The starting design is a 114-residue nanobody set against a DUF1439 domain-containing protein from Oxalobacteraceae. It sits across a set of target strands and their adjoining loops, with its CDR3 reaching toward a helix. No experiment stands behind any of this: the structures and all effects on binding are computed.

Target sequence: MTNPRRAVLARLGKALALPLFAAAMLTSCANMVGPRDVELPLEKLQKSLDKRFPLQHRALGVFEIQLSNPQLNTLLDNDRIALSTDLNVAPILTRQSWNGKLALSGRLVVDRQRNAVFLSDAQVDRFAIDGVGEGQQRQIAAAANVLVDKLLRDVPIYSLRPDELRYAGVQFTPTTIRTTPTALVVRVEPVK

Starting nanobody: DVQLQESGGGLVQAGGSLRLSCAASGSILDFSGLGWWRQAPGKEREFVARIVNGGITELADSVKGRFTISIDSAENTLALQMNRLKPEDTAVYYCFAFRGRGYWGQGTQVTVSS

Predicted starting complex, target first:
Amino acid sequence: MTNPRRAVLARLGKALALPLFAAAMLTSCANMVGPRDVELPLEKLQKSLDKRFPLQHRALGVFEIQLSNPQLNTLLDNDRIALSTDLNVAPILTRQSWNGKLALSGRLVVDRQRNAVFLSDAQVDRFAIDGVGEGQQRQIAAAANVLVDKLLRDVPIYSLRPDELRYAGVQFTPTTIRTTPTALVVRVEPVK
Amino acid sequence: DVQLQESGGGLVQAGGSLRLSCAASGSILDFSGLGWWRQAPGKEREFVARIVNGGITELADSVKGRFTISIDSAENTLALQMNRLKPEDTAVYYCFAFRGRGYWGQGTQVTVSS
């Protein structure tokens, strides 16, 4: 005693099932290889960032600014980091220079075309240069915030490696990020 | 290499206070991140509190308002002041420091009795 629904399923299995079943299998495999997380420990981020420093920029046409010795930490705000650097400021035509320290924070942004994570909306949290007063330091920090954002805009915090973007023969692209106290977690999604 | 040593753990009644200290073999101000994690038996190590770049202080939600983290630069120590302790705070407390890589202390036991 055969159920009519069973008989229809059996006929689909014989005649048209291979192309439809293969398409369903391919669709099922793509669905089974879904979003994944890539965990990037803070040490790995730090090593990657170290390769991009020192950074130099001529500010206001007359000062050379150098940032060096970057130190990176994640923040609990889900997509923010803190970055500190050594700072050197020198007029281009004198032997004078000033040393300082810069601490800034900002939001992490994914660039899907470059498969990289960048800093955006950087703000100066702490700024100290030897020999300047507290009020003057705040004024300089406000101006430096604009320059620091420009300096760091094109410096990736981390560029994802090809082996971090491939799983089970499927290519992936980064989509979102979050932070933990010890790592950056990048959500990656299949690309077809 | 960097060595961290915790002290100040012990047994305390619920509602009591303890102050943990962490001494570093080098200058504690050279680290970009300093903090405390804890691990209860059979559980994963969990974040408690930290100080990072620019003096940003962060605490886990479970300890906000009860715990305070600070640096004593004169003593070269990281401190954790723990007030209004609960039995759920019972754990081994680990000092953590970051400078290019992470460094852990050996841990100090905190036991909060009912």

Residues are numbered sequentially along each chain, not by an antibody scheme. The binder's Ser32, in CDR1, meets target Gln71 and Asn73, while CDR2 lies along the stretch from Gln71 to Leu76. Framework residues Trp37 and Phe47 rest on target Pro181, and CDR3 touches the helix at Leu42, Glu43 and Gln46. Each round makes substitutions in the binder, starting from the parent, meaning the best design so far.

## Round 1: D30N and G33Q

Problem: In CDR1, Asp30 has no steady target contact and Gly33 only grazes target Asn73. With D30N and G33Q, would predicted binding get stronger?

Solution: Yes, it is predicted to strengthen, and both substitutions are carried forward. Gln33 hydrogen-bonds to target Asn73, while Asn30 still makes no lasting contact. The new bond between amides is the likelier cause, though the two changes are not tested separately.

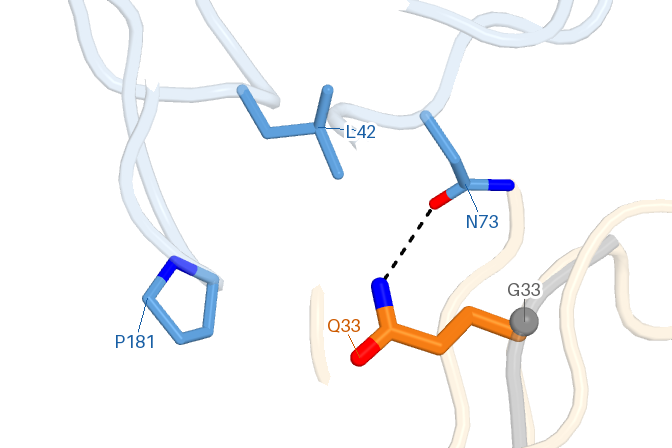
G33Q near target Leu42, Asn73 and Pro181, with the old side chain gray, the new one orange and target residues blue. In every panel, a dashed line is a polar contact in that particular model; a bond that most other predictions lack is treated as absent in the text.

## Round 2: E58D and F98K

Problem: Glu58 in CDR2 lies against target Leu75 and Leu76 and hydrogen-bonds to the Leu76 backbone. Phe98 in CDR3 rests on target Leu42 and Glu43. Is the E58D, F98K variant a poorer binder than the parent?

Solution: No, it is predicted to be a better binder, and it becomes the parent. Asp58 keeps the glutamate's contacts. Lys98 trades helix packing for hydrogen bonds to target Asn73 and the Leu72 backbone, suggesting that a long donor suits this strand edge. Nearby contacts rearrange too, with binder Arg50 gaining a bond to target Thr74, so the credit cannot be assigned.

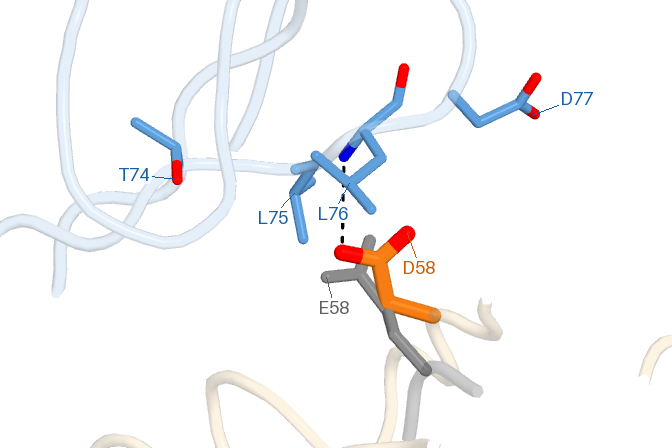
E58D beside target Thr74, Leu75, Leu76 and Asp77.

## Round 3: L29V and D58N

Problem: Leu29 in CDR1 brushes target Arg126, and Asp58 holds target Leu75 and Leu76. Predict the consequence of L29V and D58N for target engagement.

Solution: Engagement is predicted to weaken, so the parent stays. Val29 is as peripheral as the leucine. Asn58 retains both Leu76 contacts but loses the packing on Leu75, hinting that an acid fits here better than its amide.

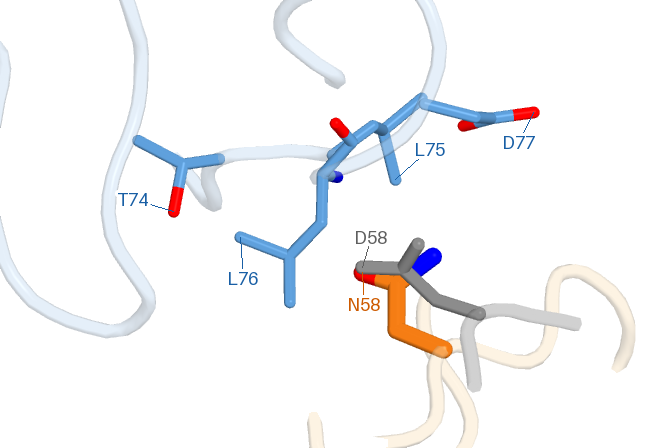
D58N beside target Thr74, Leu75, Leu76 and Asp77.

## Round 4: G100K

Problem: Gly100 in CDR3 hydrogen-bonds through its backbone to target Gln71. If the binder carried G100K, would its modelled binding get stronger?

Solution: Yes, the model favors it, and Lys100 joins the parent. The lysine lies along target Gln46 and Asn69 and forms a salt bridge with Asp50 on the helix. Binder Ser32 also gains a bond to target Gln71, and binder Asn53 one to Asp125. This lone substitution earns the credit, probably because its length and positive charge reach surface that glycine cannot.

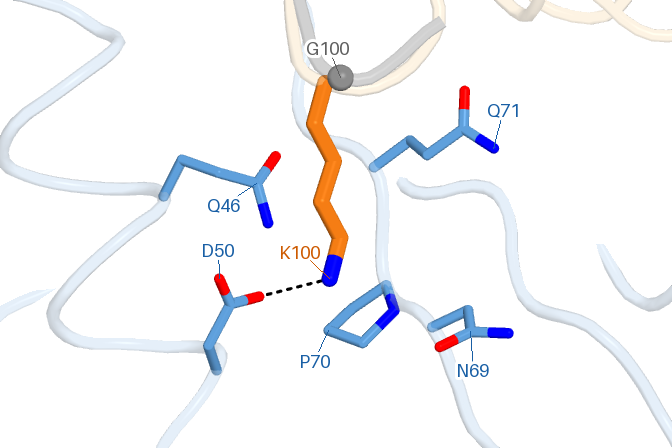
G100K among target Gln46, Asp50, Asn69 and Gln71.

## Round 5: D58W and K100N

Problem: Asp58 sits on target Leu75 and Leu76, while Lys100 touches target Gln46 and Asn69 and pairs with Asp50. Is the D58W, K100N variant a poorer binder than the parent?

Solution: Yes, it is predicted to be far poorer, and it is dropped. No reliable pose emerges, so new contacts cannot be read. Tryptophan may crowd the loop, and asparagine lacks lysine's reach and charge; either could be responsible.

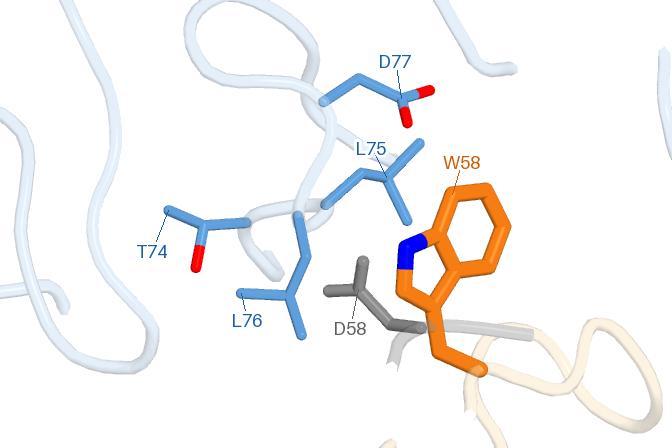
D58W near target Thr74, Leu75, Leu76 and Asp77.

## Round 6: L29Y and I56P

Problem: Leu29 skims target Arg126, and Ile56 in CDR2 packs against target Leu75 and Asp125. What do L29Y and I56P do to predicted engagement?

Solution: They probably weaken it, and neither is kept. Tyr29 finds no steady partner, and Pro56 touches only Leu75. Binder Asn53 gains a backbone bond to target Arg126 but lets go of Asp125 and Leu104. Proline's constrained backbone may shift CDR2 and so disturb its neighbor.

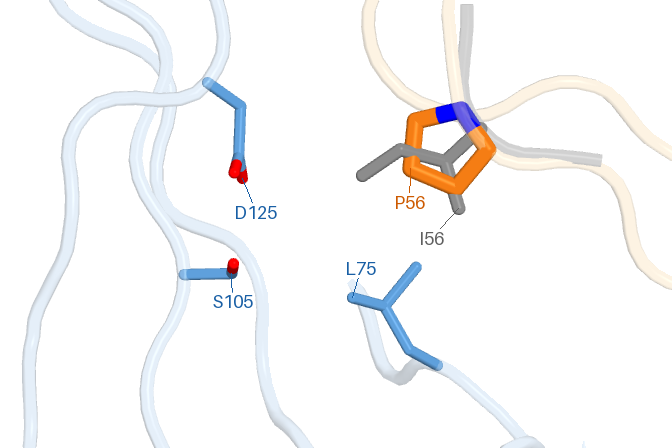
I56P near target Leu75, Ser105 and Asp125.

## Round 7: G55I and K98F

Problem: Gly55 in CDR2 has no stable contact, and Lys98 bonds to target Asn73 and the Leu72 backbone. Would G55I and K98F strengthen predicted binding?

Solution: No, it is predicted to weaken sharply, and the parent stands. Ile55 merely grazes target Arg126. Phe98 returns to target Leu42 and Glu43, giving up both hydrogen bonds, while binder Asn53 loses Ala103 and Leu104. This fits a preference for lysine at 98, although replacing a flexible glycine could also strain CDR2.

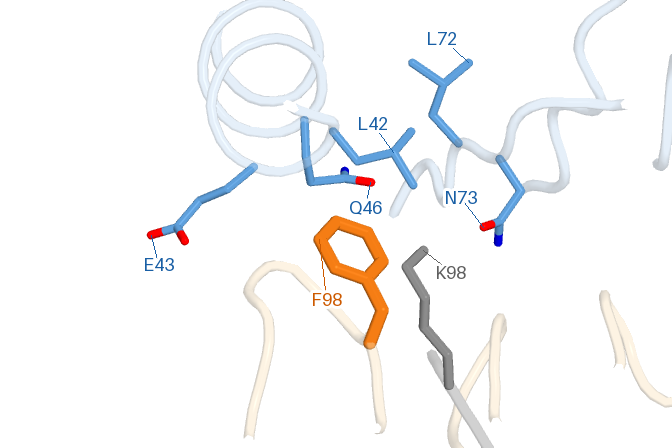
K98F among target Leu42, Glu43, Leu72 and Asn73.

## Round 8: V52I and N53L

Problem: In CDR2, Val52 rests on target Asn73 and Leu75. Asn53 packs against target Ala103 and Asp125 and hydrogen-bonds to Asp125 and the Leu104 backbone. Is the V52I, N53L variant a poorer binder?

Solution: Yes, it is modelled as poorer and is set aside. Ile52 keeps the valine's contacts, but Leu53 only brushes target Ser84 and Arg126. Leucine's side chain cannot hydrogen-bond, which plausibly explains the loss. Binder Ile56 and Asp58 also give up some packing.

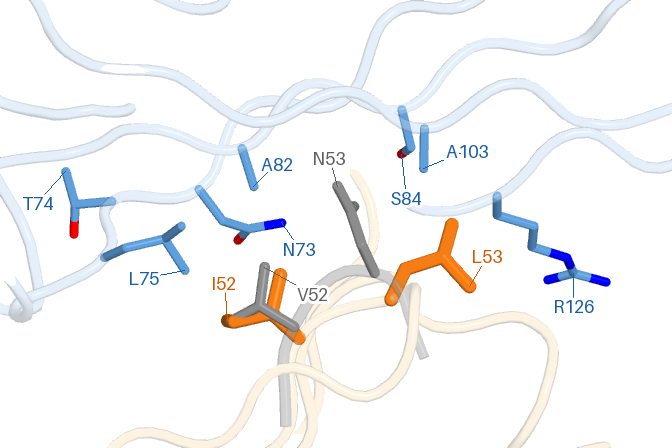
N53L and V52I near target Asn73, Leu75, Ser84, Ala103 and Arg126.

## Round 9: S32D and R99Y

Problem: Ser32 hydrogen-bonds to target Gln71 and Asn73, while Arg99 in CDR3 hardly touches Gln71. Predict the consequence of S32D and R99Y for engagement.

Solution: Predicted engagement is about unchanged, and the parent is retained. Asp32 keeps the Asn73 bonds but loses the one to Gln71. Tyr99 lies against Gln71 and bonds to target Asp86. Binder Lys100 gains a backbone bond to Gln71 but loses Gln46 and its salt bridge. The gains and losses appear to cancel.

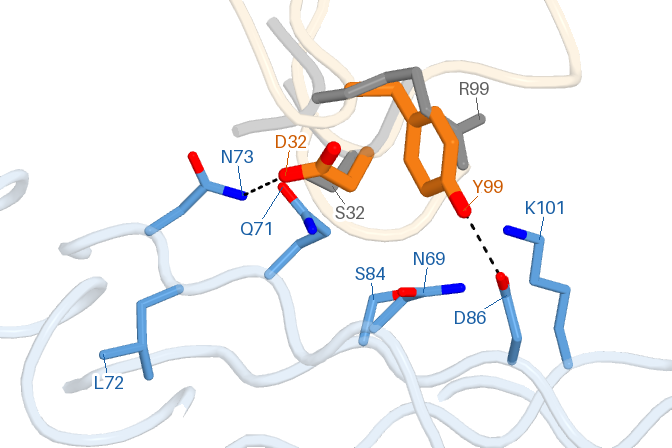
S32D and R99Y near target Gln71, Asn73 and Asp86.

## Round 10: Q33P and K100N

Problem: Gln33 bonds to target Asn73, and Lys100 reaches target Gln46, Asn69 and Asp50. With Q33P and K100N, would modelled binding get stronger?

Solution: No, it is predicted to become much weaker, and both are discarded. The model cannot place this variant with confidence. Proline cannot supply glutamine's hydrogen bond and may distort CDR1. K100N also featured in round 5, which makes it suspect, but it is never tested alone.

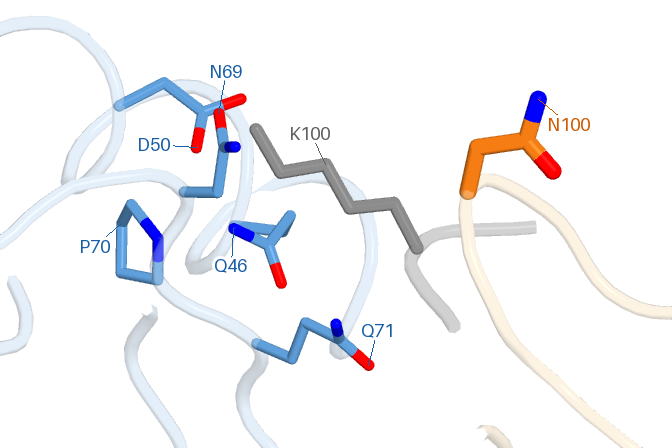
K100N, laid onto the earlier design's pose, near target Gln46, Asp50 and Asn69.

## Round 11: L29F and R99K

Problem: Leu29 and Arg99 only graze target Arg126 and Gln71, respectively. Is the L29F, R99K variant a poorer binder than the parent?

Solution: No, it is predicted to be about equivalent, and the parent stays. Phe29 and Lys99 make the same glancing contacts. Both sit at the rim, where a swap that preserves greasiness or charge seems to matter little.

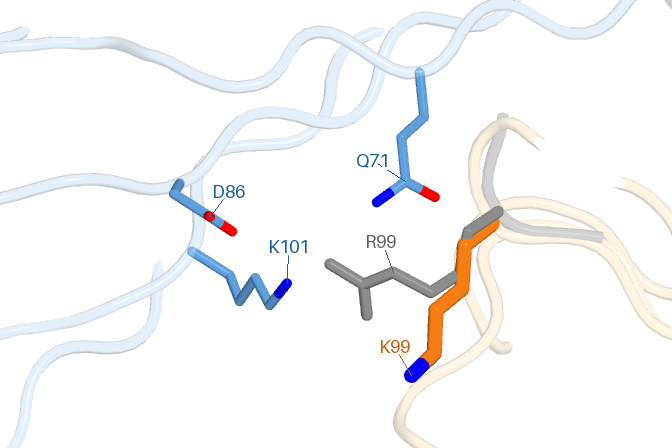
R99K near target Gln71, Asp86 and Lys101.

## Round 12: K98R and K100G

Problem: Lys98 bonds to target Leu72 and Asn73, and Lys100 spans target Gln46, Asn69 and Asp50. How do K98R and K100G affect predicted engagement?

Solution: It probably weakens, so both lysines remain. Arg98 preserves the strand bonds and adds contacts with target Leu42 and Gln46. Gly100 offers just a backbone bond to Gln71, and binder Asn53 loses its bonds to Leu104 and Asp125. Undoing the gain of round 4 is the likely cause, leaving arginine's own effect uncertain.

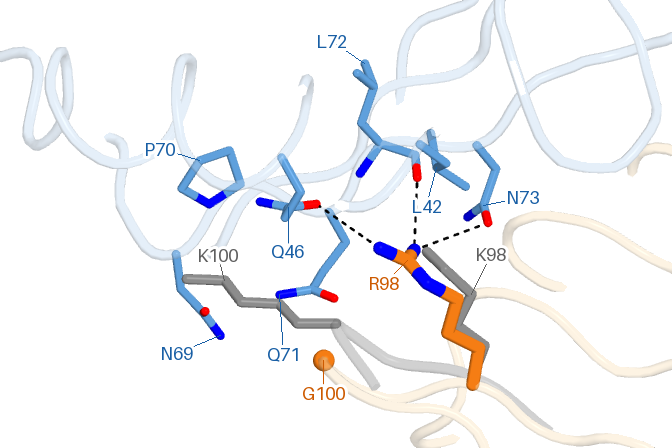
K98R and K100G among target Leu42, Gln46, Gln71, Leu72 and Asn73.

## Round 13: L29F and N53G

Problem: Leu29 brushes target Arg126, while Asn53 engages target Ala103, Leu104 and Asp125. Would L29F and N53G make predicted binding stronger?

Solution: No, the model has it weakening instead, and the parent holds. Phe29 makes no steady contact, and Gly53 scarcely reaches target Ser84 and Ala103. Since L29F was tolerated in round 11, the missing asparagine and its hydrogen bonds probably account for the decline.

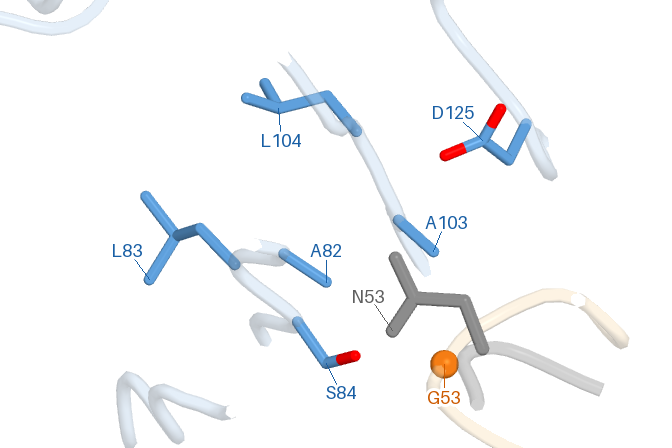
N53G near target Ser84, Ala103, Leu104 and Asp125.

## Round 14: N53F and D58Y

Problem: Asn53 bonds to target Leu104 and Asp125, and Asp58 to the target's Leu76 backbone. Is the N53F, D58Y variant a poorer binder?

Solution: Yes, far poorer by prediction, and it is not kept. No trustworthy pose is found. Two compact polar residues give way to aromatic rings, which may be too bulky for these sites, but their separate effects are unknown.

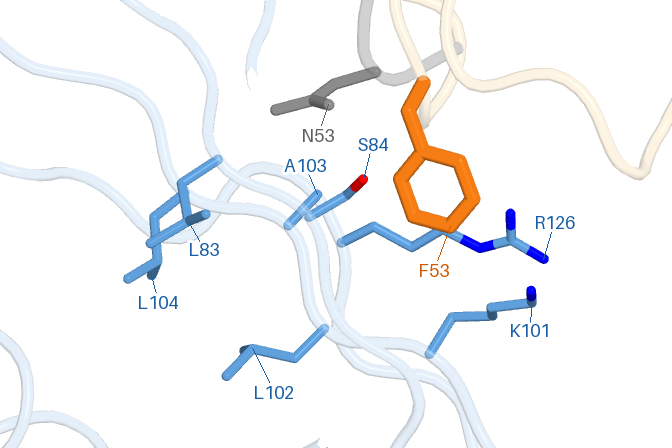
N53F near target Ser84, Ala103, Leu104 and Arg126.

## Round 15: V52P and D58L

Problem: Val52 lies on target Asn73 and Leu75, and Asp58 on Leu75 and Leu76. Predict the consequence of V52P and D58L for engagement.

Solution: Much weaker engagement is predicted, leaving the parent in place. The variant's position on the target is uncertain. Proline may deform the CDR2 strand, and leucine, despite the target's nearby leucines, cannot hydrogen-bond through its side chain.

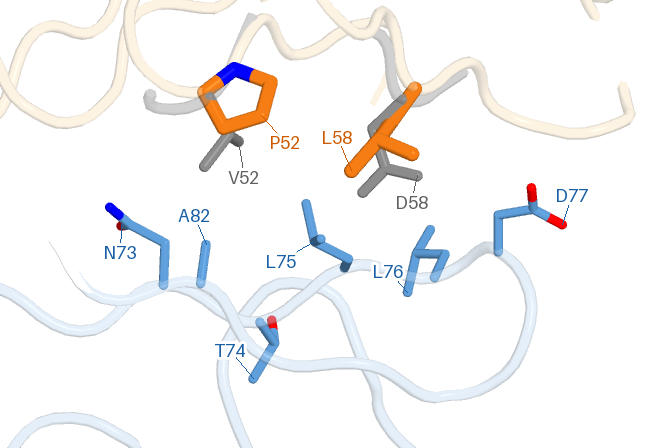
D58L and V52P, laid onto the earlier design's pose, near target Asn73, Leu75 and Leu76.

## Round 16: R50F and V52L

Problem: Arg50 in CDR2 hydrogen-bonds to target Thr74 and to the backbones of Thr74 and Pro181. Val52 rests on target Asn73 and Leu75. Would R50F and V52L strengthen modelled binding?

Solution: No, it is predicted to fall steeply, and neither is carried forward. The model settles on no dependable pose. Phenylalanine cannot reproduce arginine's bridge between two target segments, a plausible cause, though leucine's different branching may contribute.

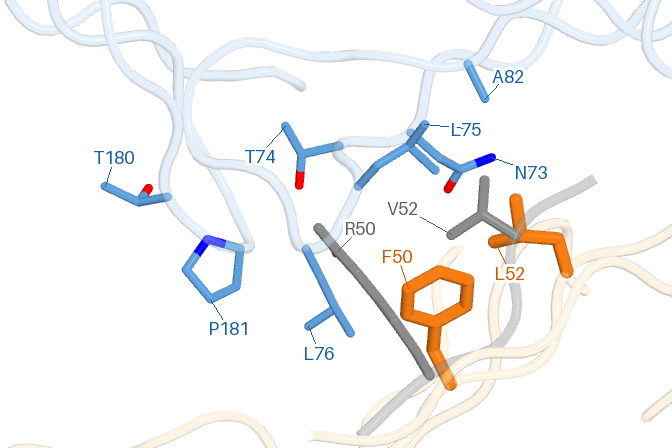
R50F and V52L near target Asn73, Thr74, Leu75 and Pro181.

## What this target wants

The best design is the one from round 4, carrying D30N, G33Q, E58D, F98K and G100K. It is predicted to bind far better than the start, with a confidently modelled interface.

Final nanobody: DVQLQESGGGLVQAGGSLRLSCAASGSILNFSQLGWWRQAPGKEREFVARIVNGGITDLADSVKGRFTISIDSAENTLALQMNRLKPEDTAVYYCFAKRKRGYWGQGTQVTVSS

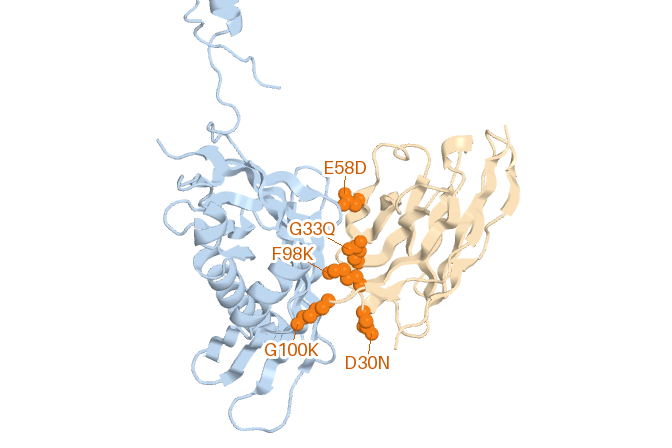
The final complex, with the target pale blue, the binder pale orange and side chains that differ from the start as orange spheres.

The predictions favor hydrogen-bonding side chains along the target strand from Gln71 to Thr74, supplied by the binder's Ser32, Gln33, Arg50 and Lys98. They also favor a compact amide at binder position 53, facing target Leu104 and Asp125, and an acid at 58, by the Leu76 backbone. A long, positive side chain at 100 reaches target Asp50 and is the only gain isolated by a single substitution, although round 9 suggests its salt bridge can be traded for other contacts.

Hydrophobic packing comes from binder Val52 and Ile56 on target Leu75, and from the untested framework pair Trp37 and Phe47 around Pro181. Binder positions 29 and 99 look more forgiving. The predictions argue against hydrophobic or aromatic replacements at 50, 53, 58 and 98, prolines at 33, 52 and 56, and short side chains at 100, with the caution that these verdicts come mostly from paired substitutions.